# Reading a designed interface on a GYD domain, one substitution at a time

The target is a GYD domain-containing protein from a Chloroflexota bacterium, and the sequence shown may be one domain of it.

Target sequence: MATYIMLLKWTQQGVRAVTEAPDRIKQNRATADQMGIRSVGIWVTMGEYDLAAVFDAPDDQTMAAFALAVARRENSTSQTMRAFSEDEFVQIASGLPKDAGG

The binder is a designed miniprotein of 84 residues, and it begins as this sequence.

Starting binder: SFKKALALVFGDFESDEYFPGKKTKKDFFKALDELDKTSIVSISAKFEDGYVTLIIKTSNGDTYTFKFELDKDKNLKGISVEKN

Predicted starting complex, target first:
């Protein structure tokens, strides 16, 4: 399992049907579940993006296919990035050449 | 695998009817195999002009652009890929 952050903007179609957005969020969570993706958190946001979500997915390919499935409904566009928790980053950083024990 | 993950979305997408030609079909499945062996850095997905576009950037600097054409019922109609 790996962690991903998805940033999502509604299309013009998605904005016109914004009253359906709560149901669309439920539907996307159900799709994630069916694909073995855990929805860690979902936020409706202010600013350039309309929604930010955090997912745990089995691999990059599953996450990419999920992003495609969401876009297929024509209500949103998305950008997704692999994310590392603070603890994961500590492990990554501890492997860098700061170890001068030589 | 990416092929298996896409099957969850489209079902059987391997029919020749989805590809403009044999070269495009070959390039598409080659791209899926390459992506199974490479770390993905970013994933962008959008709908535009009857296509769902999936843009994948990899750690080795490649960019793959997949386009999935949909009919009015949102069923798969066509597939193409470009690698840069």
């Amino acid at each position: 399992m790996a962690t991903y952050i998805m940033l999502l903007k509604w299309t013009q179609q998605g904005v016109r049907a914004v009253t359906e957005a709560p149901d669309r969020i439920k539907q996307n969570r159900a799709t994630a579940d069916q694909m073995g993706i855990r929805s860690v958190g979902i936020w409706v946001t202010m600013g350039e993006y309309d929604l930010a979500a955090v997912f745990d997915a089995p691999d990059d390919q599953t996450m990419a296919a999920f992003a495609l499935a969401v876009a297929r409904r024509e209500n949103s566009t998305s950008q997704t990035m692999r994310a590392f928790s603070e603890d994961e980053f500590v492990q990554i950083a501890s492997g860098l050449p700061k170890d001068a024990g030589g | 695998s990416f092929k298996k993950a896409l099957a969850l979305v489209f079902g059987d997408f391997e029919s020749d009817e989805y590809f403009p030609g044999k070269k495009t079909k070959k390039d598409f499945f080659k791209a899926l195999d390459e992506l199974d062996k490479t770390s993905i850095v970013s994933i962008s997905a959008k709908f535009e002009d009857g296509y769902v576009t999936l843009i994948i950037k990899t750690s080795n600097g490649d960019t793959y652009t997949f386009k999935f054409e949909l009919d009015k019922d949102k069923n798969l109609k066509g597939i193409s890929v470009e690698k840069n």

The site on the target combines a helix running from Asp60 to Arg72, a strand from Thr77 to Arg82, the loop residue Glu74, and Met35 on another helix. The helix offers mostly small or greasy side chains, such as Ala64, Ala67 and Leu68, with Arg72 at its end. The binder meets it with helix 1 and three strands, and its strand 1 pairs with the target's strand through backbone hydrogen bonds.

Structures and outcomes alike are computed: the complexes are predicted models, judged at the binding interface, and nothing here is measured. Each step is compared with the baseline, the best design so far.

## 1. S44N

Binder Ser44 sits on strand 1. What does a larger polar side chain do there?

S44N scores level with the baseline, which stays as it is. Ser44 makes only slight contact with the target's Ser78 and Gln79, while Asn44 rests more firmly against Gln79. The extra contact is probably too small to shift the score.

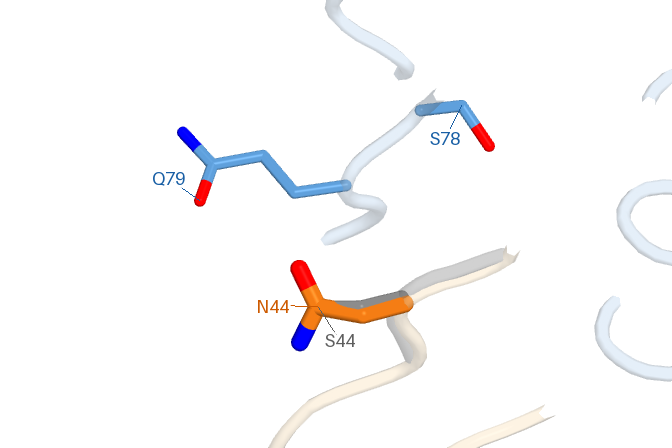
Close-up of S44N, with the old side chain in gray, the new one in orange, and the target's Ser78 and Gln79 in blue. The close-ups each come from a single predicted structure, whose polar contacts are dashed; some don't hold up in repeat predictions, and the text doesn't count them.

## 2. D36P

Asp36 lies on the binder's helix 2. How does the design respond to proline at this position?

D36P scores below the baseline and is not kept. Residue 36 itself changes little, brushing the target's Gln61 before and after. The losses are nearby: Ala5 no longer packs on Gln61, and the backbone hydrogen bonds from Leu35 to Gln61 and from Ile40 to Asp60 disappear. Proline restricts the backbone, which may be what disturbs these neighbors.

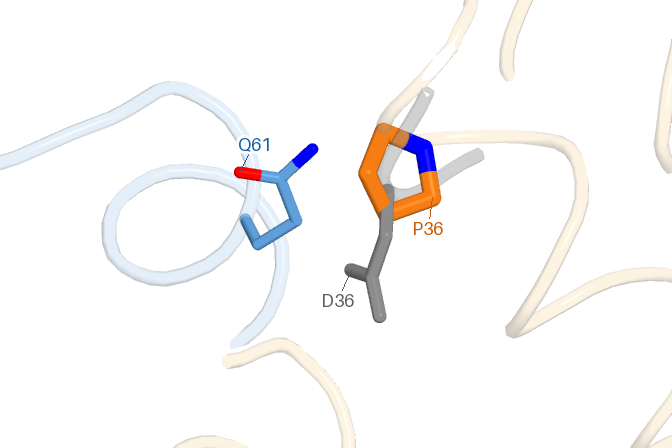
Close-up of D36P beside the target's Gln61.

## 3. I43S and V52F

Two substitutions arrive together: I43S on strand 1 and V52F on strand 2. What becomes of an interface with a small polar residue at one position and a large aromatic at the other?

The pair is far inferior by the score, so the baseline stands. Ile43 had packed on the target's Met63 and Ala64 and paired with Thr80 through the backbone; Val52 had packed on Leu68, Ala71 and Arg72. The model places neither replacement with confidence. Serine offers little greasy surface to Ala64, a likely handicap, but the two effects cannot be separated.

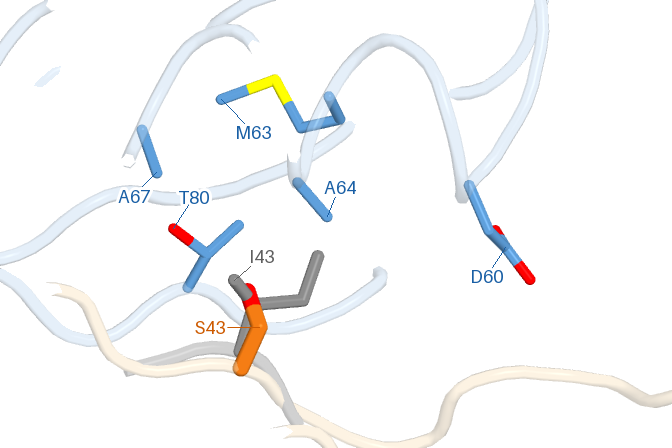
Close-up of I43S, with the target's Asp60, Met63, Ala64, Ala67 and Thr80.

## 4. F10L and S42T

Here F10L trims an aromatic on helix 1, while S42T adds a little bulk on strand 1. Which way does the score move?

It moves up: the double variant is expected to be a stronger binder and becomes the new baseline. The contacts do not explain why. Phe10 packs on the target's Leu68 and Arg72, whereas Leu10 touches them only lightly. Thr42 still grazes Thr80 and now Met81 as well. Val9 gains contact with Met35, just as Leu8 loses it. Credit belongs to the pair.

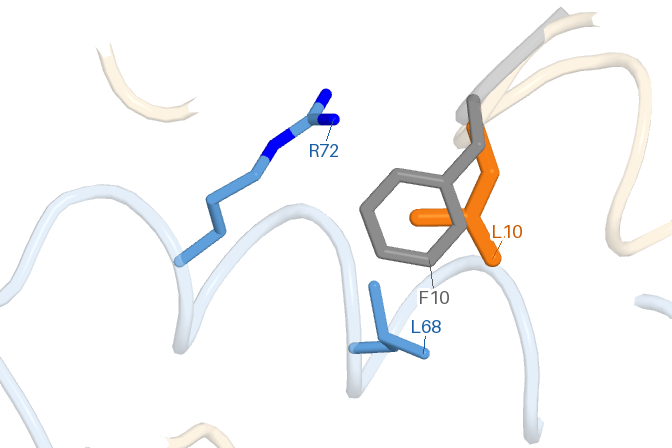
Close-up of F10L, with the target's Leu68 and Arg72.

## 5. L10M and I43V

Position 10 changes again, now with L10M, alongside I43V on strand 1. Does a longer, flexible side chain suit helix 1 when strand 1 is trimmed?

Together they score below the baseline, which is retained. Met10 packs more fully on the target's Leu68 and Arg72 than Leu10 does. Val43 keeps Ala64 and the backbone pairing with Thr80 but gives up Met63, and Ala5 loses Gln61. More contact at position 10 evidently does not guarantee a better score, and this step alone cannot say which substitution costs more.

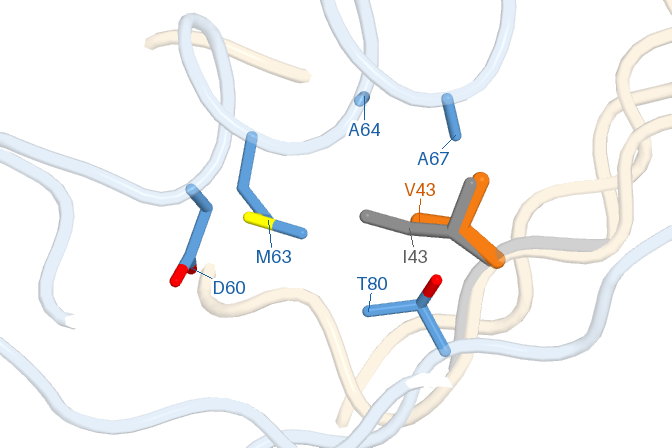
Close-up of I43V, with the target's Asp60, Met63, Ala64, Ala67 and Thr80.

## 6. K74D

Lys74 occupies a binder loop near two oppositely charged target residues, Arg72 and Glu74. What if its charge is reversed?

K74D leaves the score essentially unchanged, and the baseline is kept. Lysine forms a salt bridge with the target's Glu74; aspartate forms one with Arg72 instead, along with a backbone hydrogen bond to that residue. One charge pairing replaces another, which plausibly accounts for the balance.

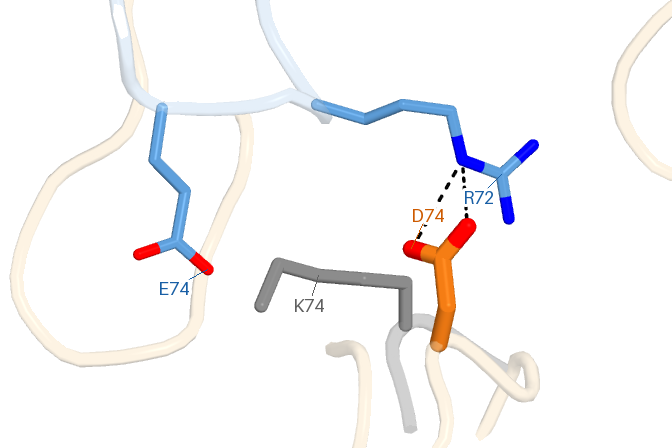
Close-up of K74D between the target's Arg72 and Glu74.

## 7. V9E and A45K

Both substitutions in this step introduce charge: V9E on helix 1 and A45K on strand 1. Can polar contacts pay their way here?

The pair scores below the baseline and is dropped. Glu9 gains a salt bridge with the target's Arg72, and Lys45 a hydrogen bond to Ser76. In exchange, position 9 loses Met35 and Ala65, position 45 loses Ala67, and Leu35 loses its backbone bond to Gln61. Putting charge beside greasy side chains probably costs more than the new polar contacts return.

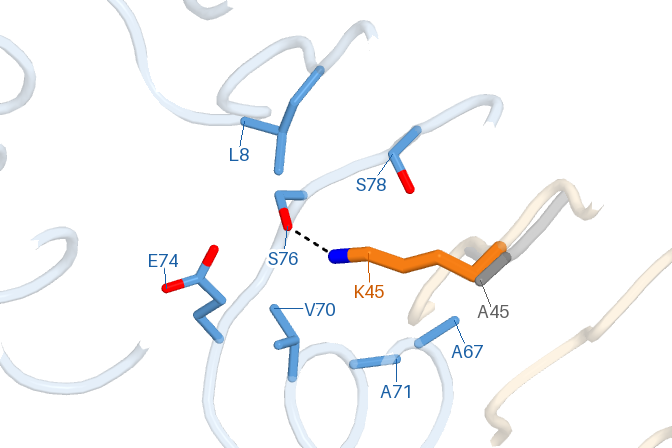
Close-up of A45K, with the target's Leu8, Ala67, Val70, Ala71, Glu74, Ser76 and Ser78.

## 8. K46R and L54K

K46R swaps one positive side chain for another on strand 1, and L54K puts a positive charge on strand 2. How does the design take them?

Badly, by the score: the pair falls far below the baseline, which remains. Arg46 still packs on the target's Thr77. Lys54 gains contact with Ala64 and Leu68, plus a hydrogen bond to the backbone of Ala64. Since K46R preserves both charge and contact, suspicion falls on burying a charge at position 54, though neither substitution is tested alone.

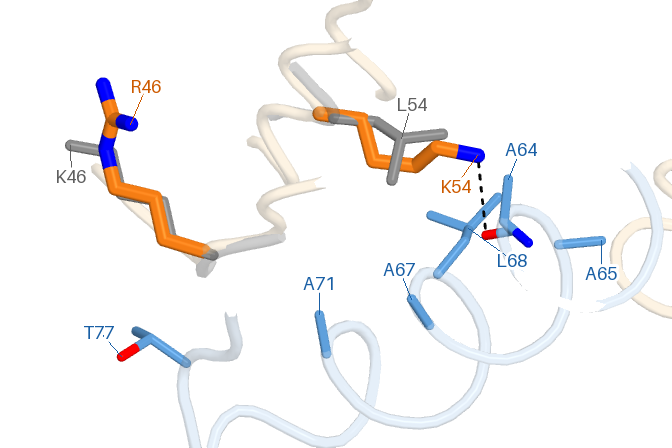
Close-up of L54K and K46R, with the target's Ala64, Ala65, Ala67, Leu68, Ala71 and Thr77.

## 9. I43V

I43V returns, this time alone on strand 1. What does the shorter side chain do by itself?

It scores about the same as the baseline, and the baseline does not change. Val43 loses the target's Met63 but keeps Ala64 and the backbone pairing with Thr80, while Leu54 picks up Leu68. Valine is still greasy, so the trim seems tolerable. This also casts L10M as the likelier source of the loss in step 5.

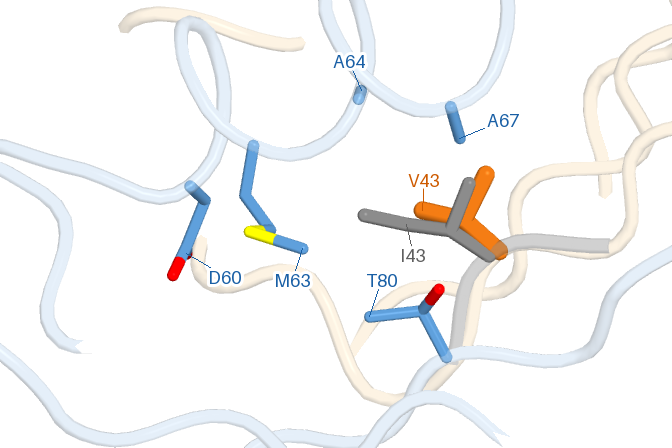
Close-up of I43V made alone, showing the target's Asp60, Met63, Ala64, Ala67 and Thr80.

## 10. I40L and A45V

I40L reshapes a greasy side chain in a loop, and A45V enlarges a small one on strand 1. Is there room for both?

The combination is inferior by the score, leaving the baseline in place. Leu40 keeps Ile40's contacts with the target's Asp60. Val45 reaches Leu68 and Ala71 as well as Ala67, but Val52 loses Ala71 and Arg72, and Ala5 loses Gln61. The larger residue at 45 may be crowding its neighbors, though the pair is not separated.

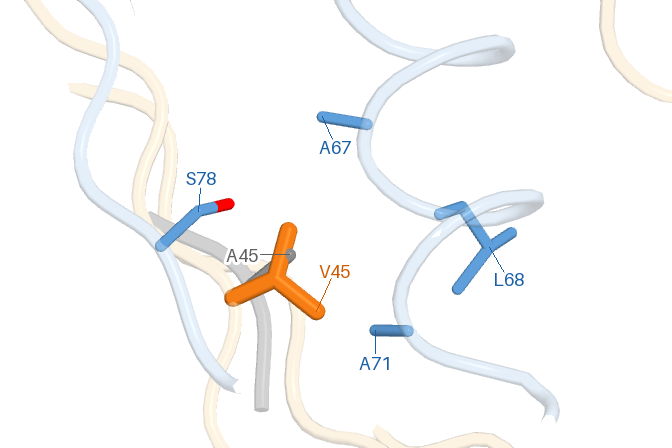
Close-up of A45V, with the target's Ala67, Leu68, Ala71 and Ser78.

## 11. I40T and I43M

I40T makes the loop position more polar, and I43M lengthens the side chain on strand 1. What is the net effect?

It is a predicted loss, and neither substitution is carried forward. Thr40 still packs on the target's Asp60 and keeps the backbone bond there. Met43 adds Tyr4 and Thr80 to its contacts, while Lys74 loses Arg72. The contacts themselves do not account for the lower score.

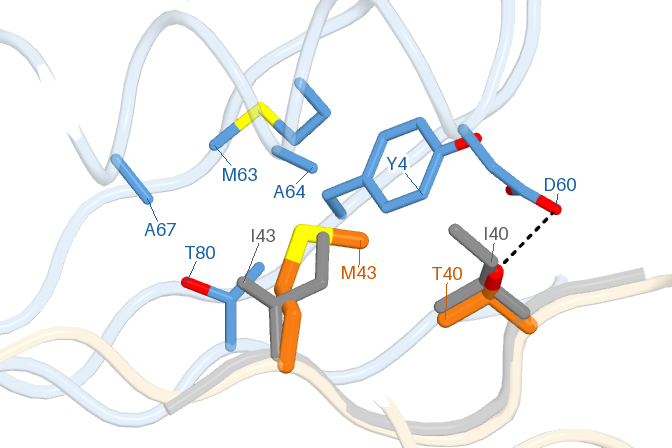
Close-up of I43M and I40T, with the target's Tyr4, Asp60, Met63, Ala64, Ala67 and Thr80.

## 12. L10K

At position 10 on helix 1, L10K replaces a greasy side chain with a positively charged one. How much does that matter?

A great deal: L10K alone scores far below the baseline, which is kept. Leu10's light contact with the target's Leu68 and Arg72 gives way to no lasting contact. Lysine carries the same charge as Arg72 and is a poor match for greasy Leu68, a probable reason for the drop.

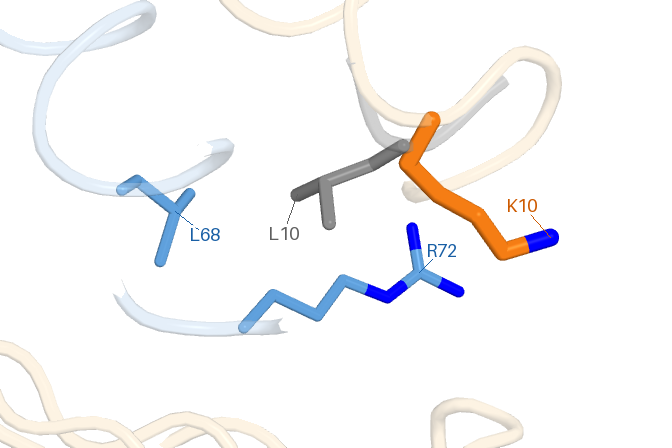
Close-up of L10K near the target's Leu68 and Arg72.

## 13. I40M and S44N

I40M places a longer greasy side chain in the loop, and S44N reappears on strand 1. What do they do together?

They score above the baseline and become the new one. Met40 keeps the backbone bond to the target's Asp60 and extends its packing to Gln61 and Ala64; Asn44 again packs on Gln79. Because S44N made no difference alone in step 1, I40M is the likelier contributor, with its added reach a plausible reason. That earlier test used a different baseline, so some doubt remains.

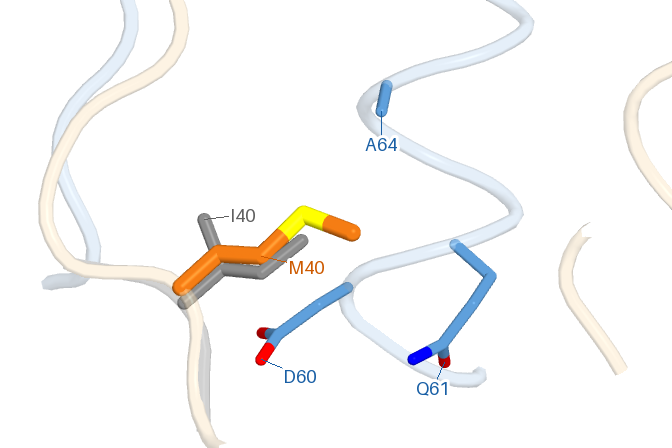
Close-up of I40M, with the target's Asp60, Gln61 and Ala64.

## 14. F2W and I43P

F2W enlarges an aromatic on helix 1, and I43P puts proline on strand 1. Does the interface accommodate them?

The pair scores far below the baseline and is set aside. Trp2 keeps Phe2's contacts with the target's Gln61 and Ala64. Pro43 still packs on Ala64, adds Thr80, and retains the modelled backbone pairing. Elsewhere, Leu35 loses its backbone bond to Gln61, and Met40 loses its packing there. Proline is generally awkward within a strand, which may contribute, but the pair is not resolved.

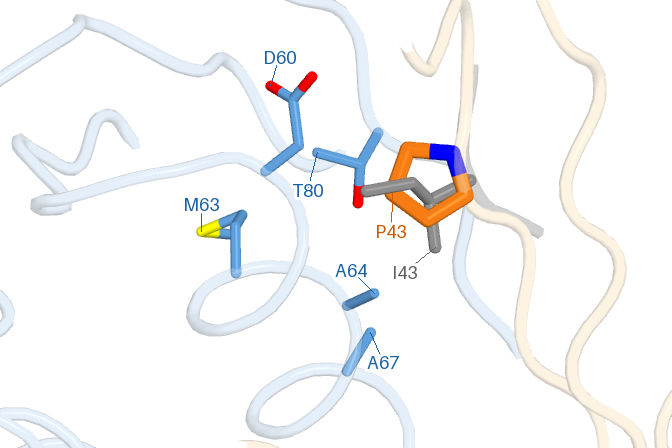
Close-up of I43P, with the target's Asp60, Met63, Ala64, Ala67 and Thr80.

## 15. V52N

On strand 2, V52N exchanges a greasy side chain for a polar one of similar size. What follows?

V52N is superior by the score and becomes the new baseline. Like Val52, Asn52 packs on the target's Leu68 and Arg72, but its side chain also hydrogen-bonds to the backbone of Leu68. Valine's side chain cannot do that, so the added bond is a reasonable explanation for the predicted gain.

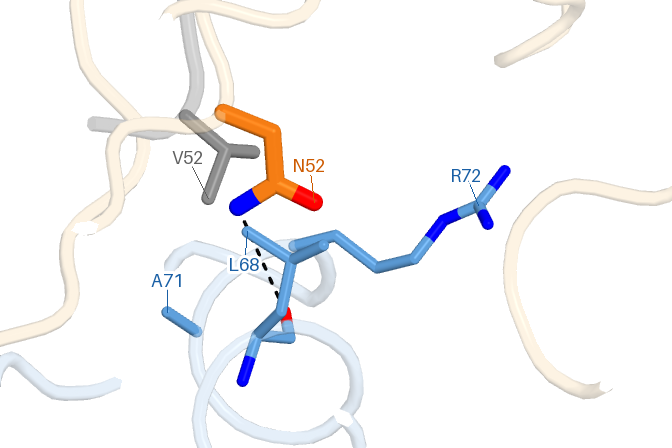
Close-up of V52N, with the target's Leu68, Ala71 and Arg72.

## 16. L6N and V9F

Helix 1 receives two substitutions, L6N and V9F. How do a polar swap and an added aromatic fare together?

They are expected to make a weaker binder, so the baseline holds. Asn6 packs on the target's Ala65. Phe9 reaches Thr31 and Met35 but loses Ala65 and the backbone bond to Arg72. Nearby, Phe2 loses Ala64, Ala5 loses Gln61 and Leu10 loses Leu68. The bulk of phenylalanine may be shifting the helix's contacts, but L6N could share the blame.

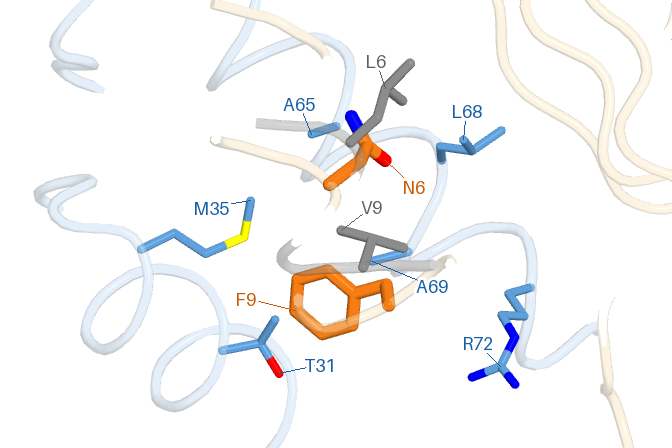
Close-up of V9F and L6N, with the target's Thr31, Met35, Ala65, Leu68, Ala69 and Arg72.

## 17. V41F and N52F

V41F and N52F place aromatics on strands 1 and 2. What does the extra surface bring?

It brings a predicted loss, and the baseline stays. Phe41 gains a backbone pairing with the target's Arg82. Phe52 packs on Ala71, Arg72 and Glu74, but gives up Leu68 and the hydrogen bond to its backbone. Asn44 also loses its bond to Gln79. Phenylalanine's side chain cannot replace the bond Asn52 made, a likely part of the cost.

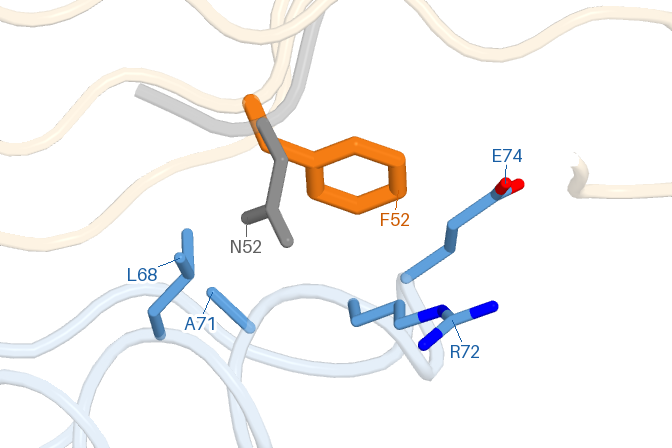
Close-up of N52F, with the target's Leu68, Ala71, Arg72 and Glu74.

## 18. L54F

Leu54 on strand 2 faces the target's helix. Would an aromatic serve as well?

No: L54F scores far below the baseline and is not adopted. Phe54 packs on the target's Ala64, Ala67 and Leu68, one residue more than leucine. Yet Ala45 loses Ala67, Phe47 loses Arg72, and Asn52 loses its bond to the backbone of Leu68. The larger ring probably displaces its neighbors.

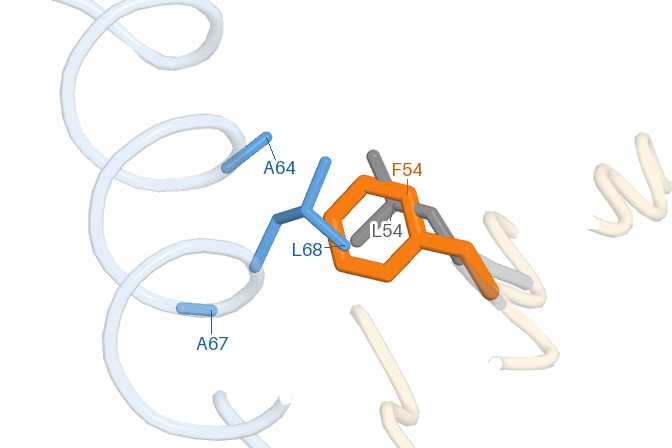
Close-up of L54F, with the target's Ala64, Ala67 and Leu68.

## The final design

The best design is therefore the baseline set in step 15, which carries F10L, S42T, I40M, S44N and V52N. It scores far above the start, and its interface is modelled with confidence.

Final binder: SFKKALALVLGDFESDEYFPGKKTKKDFFKALDELDKTSMVTINAKFEDGYNTLIIKTSNGDTYTFKFELDKDKNLKGISVEKN

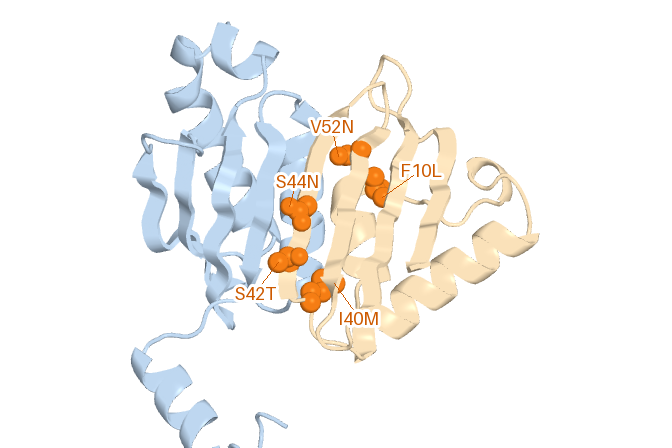
The whole final complex, with the target in pale blue, the binder in pale orange, and side chains that differ from the start as orange spheres.

## What this target wants from a binder

The predictions favor a close, greasy fit against the target's helix, with polar groups only where they find a partner. Leu54 is the clearest case: phenylalanine alone costs a great deal, and lysine does so in company. At position 10, leucine is favored and lysine is strongly disfavored; methionine also looks worse, though it was tried only with I43V. At position 43, isoleucine and valine serve about equally, while serine, methionine and proline appear only in losing pairs.

Small residues seem to suit positions 9 and 45. Valine at 9 and alanine at 45 outscore the charged or bulkier alternatives, but every such test was paired. In the loop, Met40 reaches Asp60, Gln61 and Ala64, and is probably better than isoleucine; leucine and threonine fared worse only in combination.

Polar chemistry helps most clearly at position 52, where asparagine bonds to the backbone of Leu68. Asn44 suits Gln79 but adds little alone. At position 74 either charge works, since Arg72 and Glu74 each offer a partner. Proline at position 36 is best avoided.

The broadest lesson is that more contact is not always better. Several substitutions touch more of the target yet score lower, often as neighboring contacts disappear. The predictions favor side chains that fit without disturbing the residues around them.